The target is a DUF192 domain-containing protein from Protofrankia.

Target sequence: MTTGDPAADGLARAGAGPATRRVRVGAVTLTVEVAETPAARRRGLMDRTSLPSGTGMLFVFGRESTDGFYMYRTLIPLSIVFSRYGRVVTIQEMTPCGEENPNSCEIYRAEAAYTEAVEAPGGTFSNAGIRPGDMIEFF

Starting binder: MLSEAEIDALDLTEEEFEELLHEYGFQIVYHLGGAMLESDEFVVVPLPDESFVEFAKRALKERARRQ

Computed backbone of the complex, before any changes:
Amino acid sequence: MTTGDPAADGLARAGAGPATRRVRVGAVTLTVEVAETPAARRRGLMDRTSLPSGTGMLFVFGRESTDGFYMYRTLIPLSIVFSRYGRVVTIQEMTPCGEENPNSCEIYRAEAAYTEAVEAPGGTFSNAGIRPGDMIEFF
Amino acid sequence: MLSEAEIDALDLTEEEFEELLHEYGFQIVYHLGGAMLESDEFVVVPLPDESFVEFAKRALKERARRQ
């Protein structure tokens, strides 16, 4: 994104877009868009051609979920943690699925019920050594 | 199980439709370009331009038709 004002380098003032928060997953701090409605969760990071380092998306379910994730029409690799009440239960690295039929795409599932998921650029959580039991903190 | 007419008459929030889909044995699969519903018997995929409510009702009716 570009602005006509160089003095606005702090893009934190883009508050008219999707709601964002700061989260910390273990030692990894991210600024995340928040997907807390069914529609926002289903949209996810669709059609993104890039995702800046230090950013991601927080999925909030408001309940325990066993639903999965797939990379159908996802153009960039993603790193995901699944957490249950702020404790990481599963970490996966997901690759784009170029299949025309979404039923041919791999479904990524948490190993236990979860209440949140955080997506970040591919490699983010694995490179930081995030493991089950690490905590997610919300600011 | 609800009849097709009862399903068509439902006036629920999207969150409540998600709960009903789970009660019917579906899982929702996120993200990008929509949700794919999966059950042991079949997979229902959203059609182009289909709202989530339209998709949920269609999936529930398809599940209900199976005996």

All structures and binding effects here are computed, not measured, and may be mistaken.

## Design 1

Problem: On the binder's first strand, Q27 hydrogen-bonds to target R109. In the next loop, Y30 nestles among target R41, R42, F61, D67 and F69, while H31 touches target F69 and hydrogen-bonds to E119. Does Q27I/Y30L/H31F reduce predicted affinity?

Solution: Yes, so the starting binder remains the parent sequence. I27 meets target D67, L30 loses that contact, and F31 moves to target Y70 and Y72. The lost side-chain hydrogen bonds may outweigh new backbone bonds nearby.

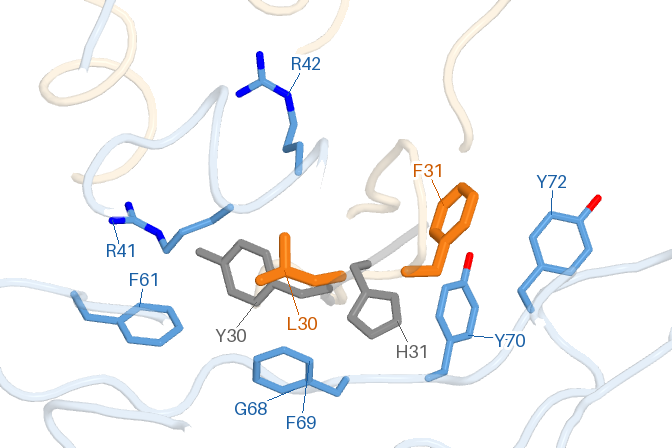
Y30L/H31F near target R41, R42, F69 and Y70, with old side chains gray, new ones orange and target residues blue. Throughout, dashed lines are the polar contacts of just the one model drawn; the text follows the consensus of the predictions, so the two can differ.

## Design 2

Problem: Binder E18, in the second helix, forms salt bridges with target R41 and R63. Y30 pairs its backbone with target G68 and Y70, and second-strand M36 touches target I107. Should E18L/Y30S/M36V bind worse than the parent sequence?

Solution: Yes, far worse in prediction, and it is dropped. The binder cannot be placed reliably. Losing both salt bridges and an aromatic ring is a plausible cause.

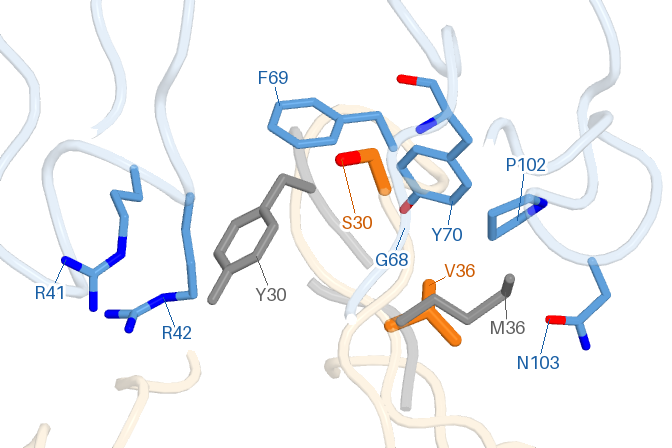
Y30S/M36V overlaid on the parent's pose, near target R42, F69 and N103.

## Design 3

Problem: Binder loop residue L32 touches target M46 and Y72. On the second strand, G34 grazes target Y70 and A35 has no steady partner. Is the predicted effect of L32M/G34H/A35V on affinity positive, negative or null?

Solution: Positive, and this becomes the parent sequence. M32 meets target L45 and T74, H34 lies against target Y72 and R73 while its backbone bonds to Y70, and V35 reaches target R42. The larger side chains probably cover unused surface, though no substitution can be credited alone.

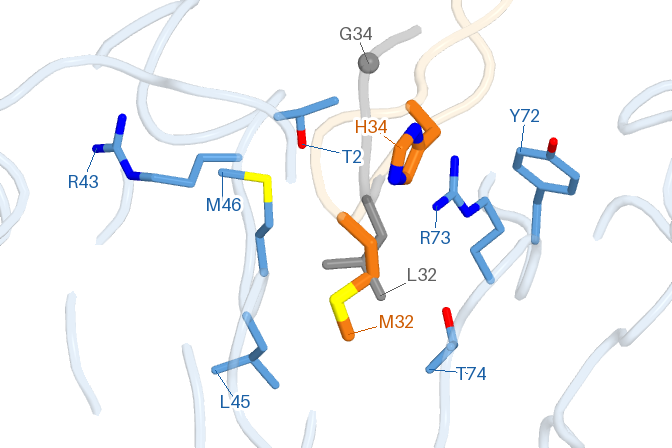
L32M/G34H near target L45, Y72, R73 and T74.

## Design 4

Problem: Binder loop residue V45 rests on target P102. Does V45T give better predicted affinity than the parent sequence?

Solution: No, about equal, and V45 stays. The similarly sized but polar threonine only brushes target P102 and N103, suggesting this contact contributes little.

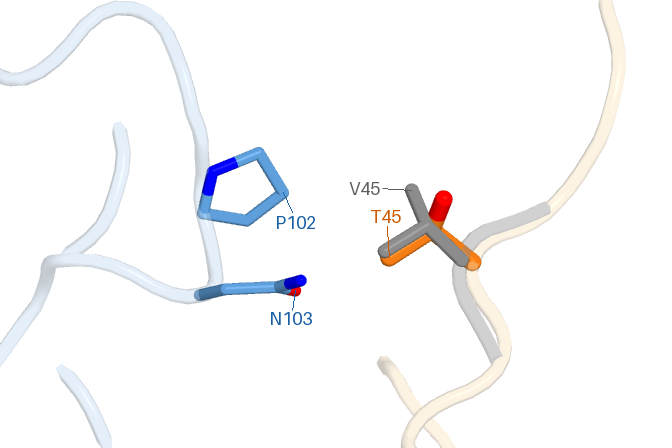
V45T beside target P102 and N103.

## Design 5

Problem: Binder V35, on the second strand, leans against target R42. If we make V35E, do we lose predicted affinity?

Solution: Yes, it falls sharply, and V35 stays. E35 gains a salt bridge to R42, but binder H31 and G33 lose hydrogen bonds to the backbone of target Y70 and R43. The charge pair seems to come at the expense of the loop's fit.

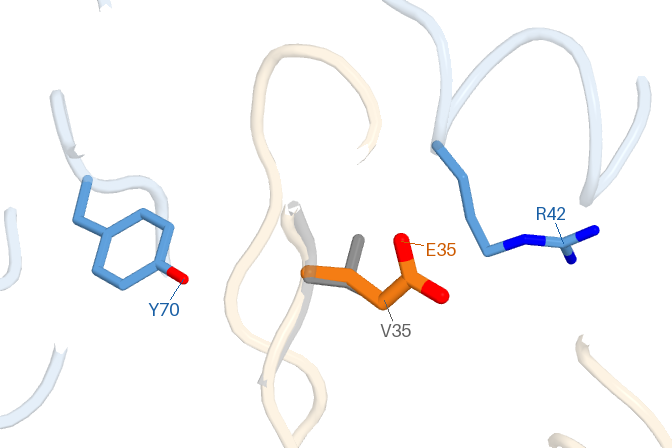
V35E near target R42 and Y70.

## Design 6

Problem: Binder H22, in the second helix, touches and hydrogen-bonds to target D67. What does H22K do to predicted affinity?

Solution: It lowers it greatly, and H22 stays. No dependable binding arrangement emerges. Lysine complements aspartate's charge, so histidine's shape and bonding geometry probably matter more.

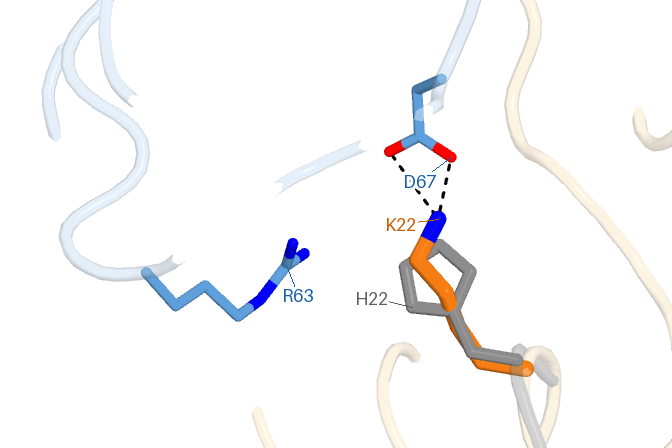
H22K near target R63 and D67.

## Design 7

Problem: Binder E15, in the second helix, touches target P38, and Q27 now hydrogen-bonds to target T66 and R109. Does E15Y/Q27E reduce predicted affinity?

Solution: Yes, and neither substitution is kept. Y15 adds contact with target R63, while E27 forms a salt bridge with target R109 and bonds to the G68 backbone. These apparently favorable contacts do not explain the loss.

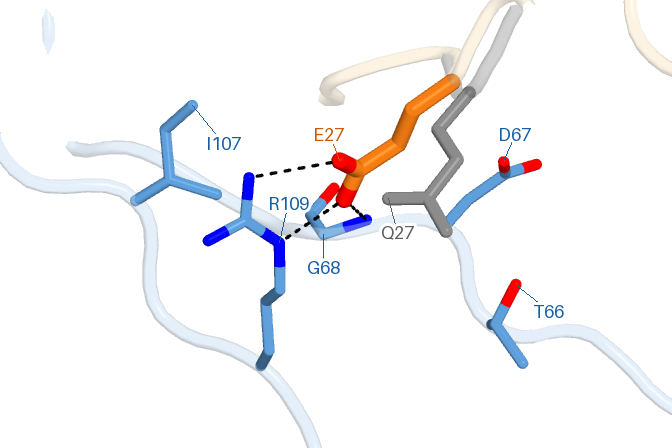
Q27E near target T66, G68 and R109.

## Design 8

Problem: Binder E38, on the second strand, forms a salt bridge with target R109. Should E38W bind worse than the parent sequence?

Solution: No, predicted binding is about the same, and the parent stands. W38 lies against target I107, so nonpolar contact may offset the lost bridge.

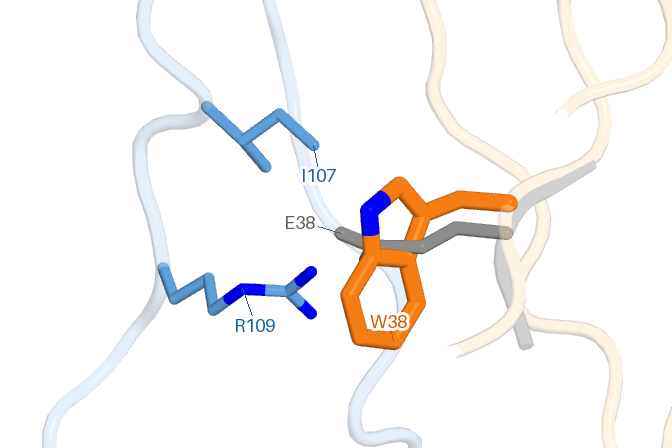
E38W beside target I107 and R109.

## Design 9

Problem: On the binder's second helix, E18 touches target P38 and pairs with R41. First-strand Q27 bonds to target T66 and R109. Is the predicted effect of E18M/Q27E on affinity positive, negative or null?

Solution: Strongly negative, and both are dropped. The modelled complex is too uncertain to assign contacts. Methionine cannot replace the salt bridge to target R41, a likely cost, though Q27E may share the blame.

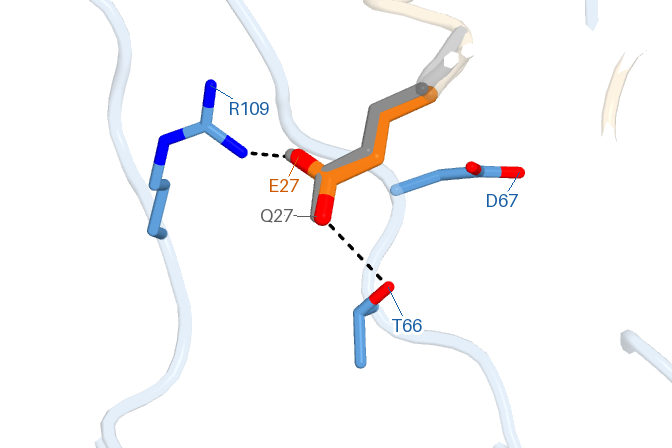
Q27E near target T66, D67 and R109.

## Design 10

Problem: Binder E19, in the second helix, forms a salt bridge with target R63, as E38 does with target R109. Does E19D/E38K give better predicted affinity than the parent sequence?

Solution: Yes, and both carry forward. The shorter D19 keeps its bridge, while K38 hydrogen-bonds to target N103 and touches I107. Either a better-seated bridge or the new contacts could account for the gain.

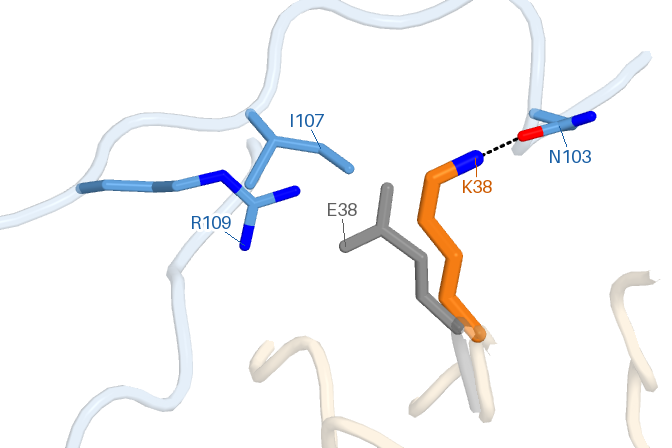
E38K near target N103, I107 and R109.

## Design 11

Problem: Binder loop residue H31 now touches target Y70, Y72 and R73 and hydrogen-bonds to the Y72 backbone. If we make H31G, do we lose predicted affinity?

Solution: No, we gain it, and G31 joins the parent sequence. Glycine only skims target R42, R43 and Y70, so contacts do not explain the gain. Its backbone freedom may relieve strain in the loop.

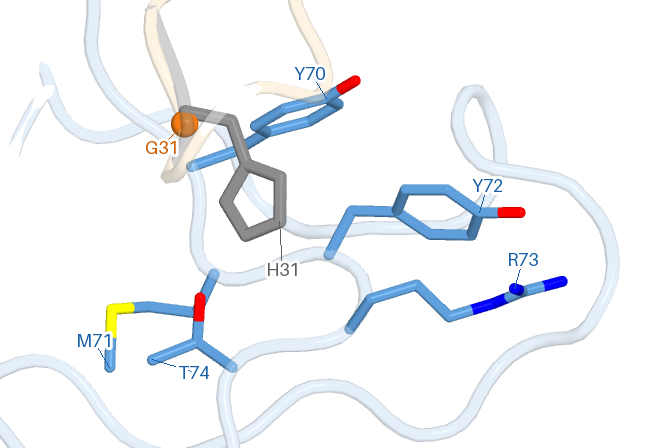
H31G near target Y70, Y72 and R73.

## Design 12

Problem: In the binder's second helix, E14 and E15 touch target P38, and E14 forms a salt bridge with target R42. Loop residue M32 contacts target L45, M46 and T74. What does E14M/E15Q/M32Y do to predicted affinity?

Solution: It lowers it, and none is kept. Q15 hydrogen-bonds to target R41, and Y32 reaches target L78 and bonds to E119. However, M14 loses the salt bridge, which may outweigh these additions.

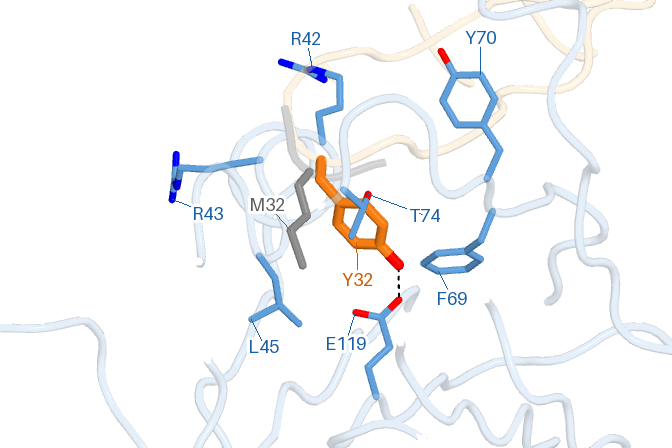
M32Y near target L45, T74 and E119.

## Design 13

Problem: Binder helix residue E14 still touches target P38 and pairs with R42. Does E14L alone reduce predicted affinity?

Solution: Yes, so E14 stays. Leucine preserves the P38 contact but not the salt bridge, which points to the negative charge as the useful feature.

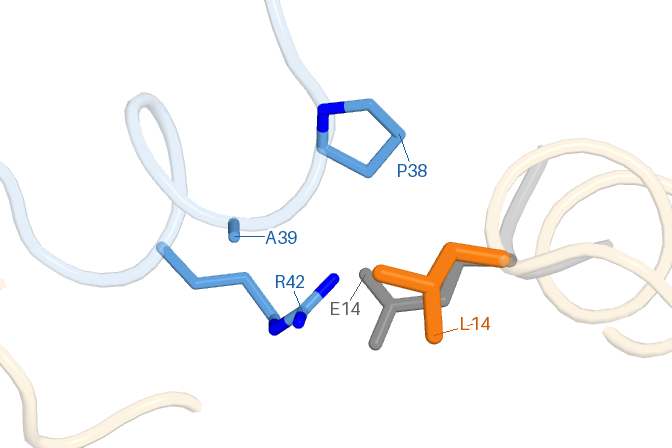
E14L near target P38, A39 and R42.

## Design 14

Problem: The neighboring binder residue, E15, rests on target P38. Should E15L bind worse than the parent sequence?

Solution: No, it is predicted to bind about equally, and the parent stands. L15 touches target P38 and R63. Unlike E14, this glutamate has no salt bridge to lose, which may explain the tolerance.

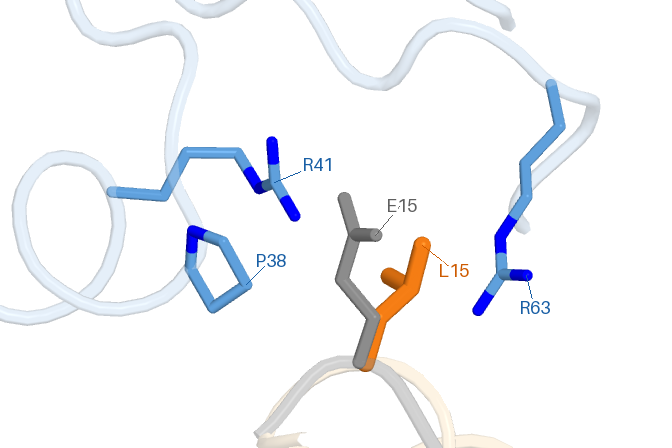
E15L near target P38, R41 and R63.

## Design 15

Problem: On the binder's first strand, the I28 backbone bonds to target D67 and G68, and V29 fits against target F69, Y70 and I107. Is the predicted effect of I28R/V29Y on affinity positive, negative or null?

Solution: Strongly negative, and both are dropped. The binder's position becomes uncertain. Isoleucine and valine favor strands, so replacing them with charged or bulky residues may disrupt the backbone pairing.

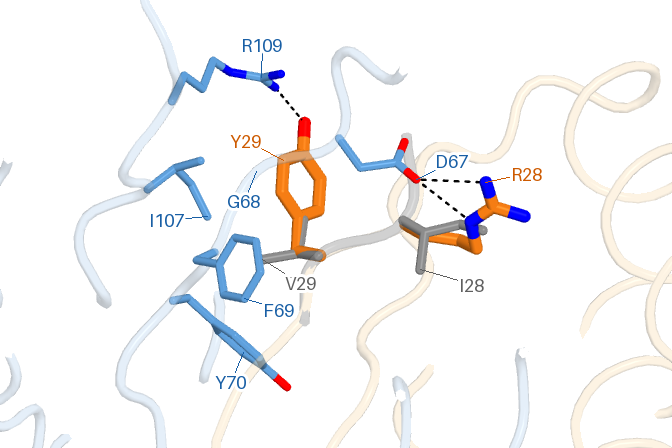
I28R/V29Y near target D67, G68, F69 and Y70.

## Design 16

Problem: Binder E14 pairs with target R42, which F52 in the binder's third helix also touches. V29 sits against target F69, Y70 and I107. Does E14R/V29Q/F52M give better predicted affinity than the parent sequence?

Solution: No, far poorer, and none is kept. Without a trustworthy complex, reasons are tentative: R14 could repel target R42, and polar Q29 may suit its nonpolar surroundings badly.

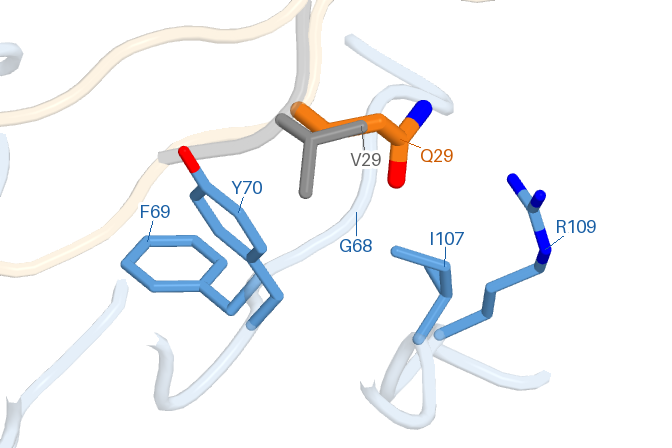
V29Q near target F69, Y70 and I107.

## Design 17

Problem: Binder helix residues E18 and D19 form salt bridges with target R41 and R63, and strand residue Q27 bonds to target R109. If we make E18F/D19F/Q27R, do we lose predicted affinity?

Solution: Yes, it falls steeply, and the parent stands. F18 touches target P38 and R42, F19 touches target R63, and R27 bonds to target T66 instead. Aromatic contact seems a poor replacement for charge pairing here, and R27 may add repulsion.

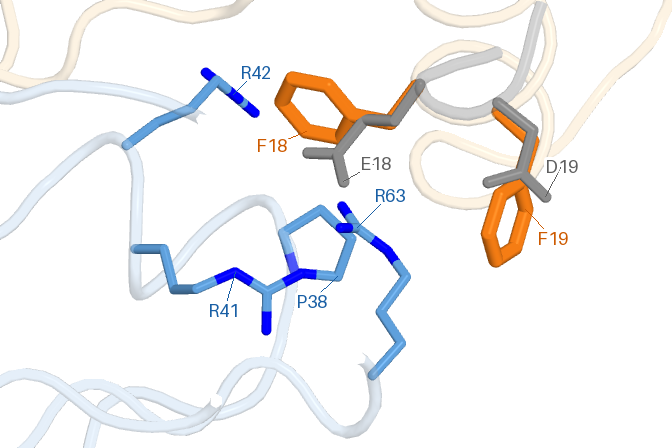
E18F/D19F near target P38, R41, R42 and R63.

## Design 18

Problem: Binder K38, on the second strand, hydrogen-bonds to target N103 and touches I107. What does K38A do to predicted affinity?

Solution: It leaves it about unchanged, and K38 stays. Alanine makes no lasting contact, so lysine's interactions appear dispensable. The gain in design 10 may therefore owe more to D19 or to removing E38.

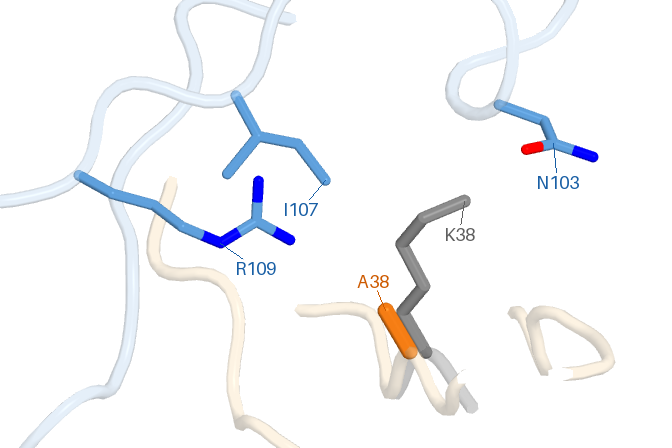
K38A near target N103, I107 and R109.

## What the predictions favor

The best design carries E19D/H31G/L32M/G34H/A35V/E38K. It is predicted to bind far better than the starting binder, with a confidently modelled interface.

Final sequence: MLSEAEIDALDLTEEEFEDLLHEYGFQIVYGMGHVMLKSDEFVVVPLPDESFVEFAKRALKERARRQ

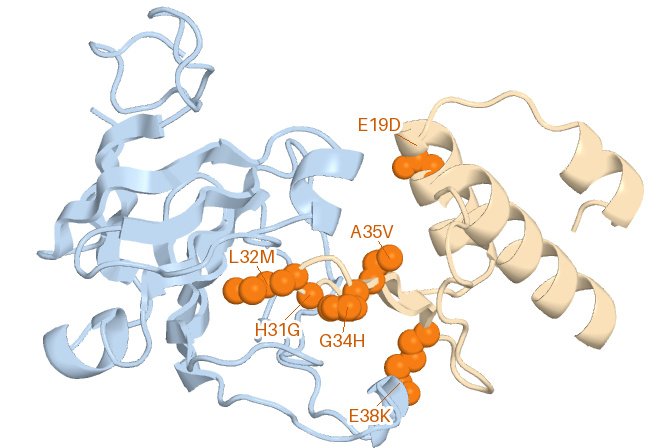
The final complex, with the target pale blue, the binder pale orange and substituted side chains as orange spheres.

The predictions favor an acidic helix face, with binder E14, E18 and D19 meeting target R42, R41 and R63, plus histidine at 22 against target D67. They also favor keeping binder I28, V29 and Y30, which provide backbone pairing and nonpolar contact along target G68 to Y70, although these positions are only tested in combinations.

Further along the binder, glycine is preferred at 31, followed by M32, H34 and V35 as a group. Positions 15, 38 and 45 tolerate the single substitutions tried. The predictions argue against removing the helix's salt bridges, placing lysine at 22 or glutamate at 35, and putting bulky or polar side chains at 28 and 29.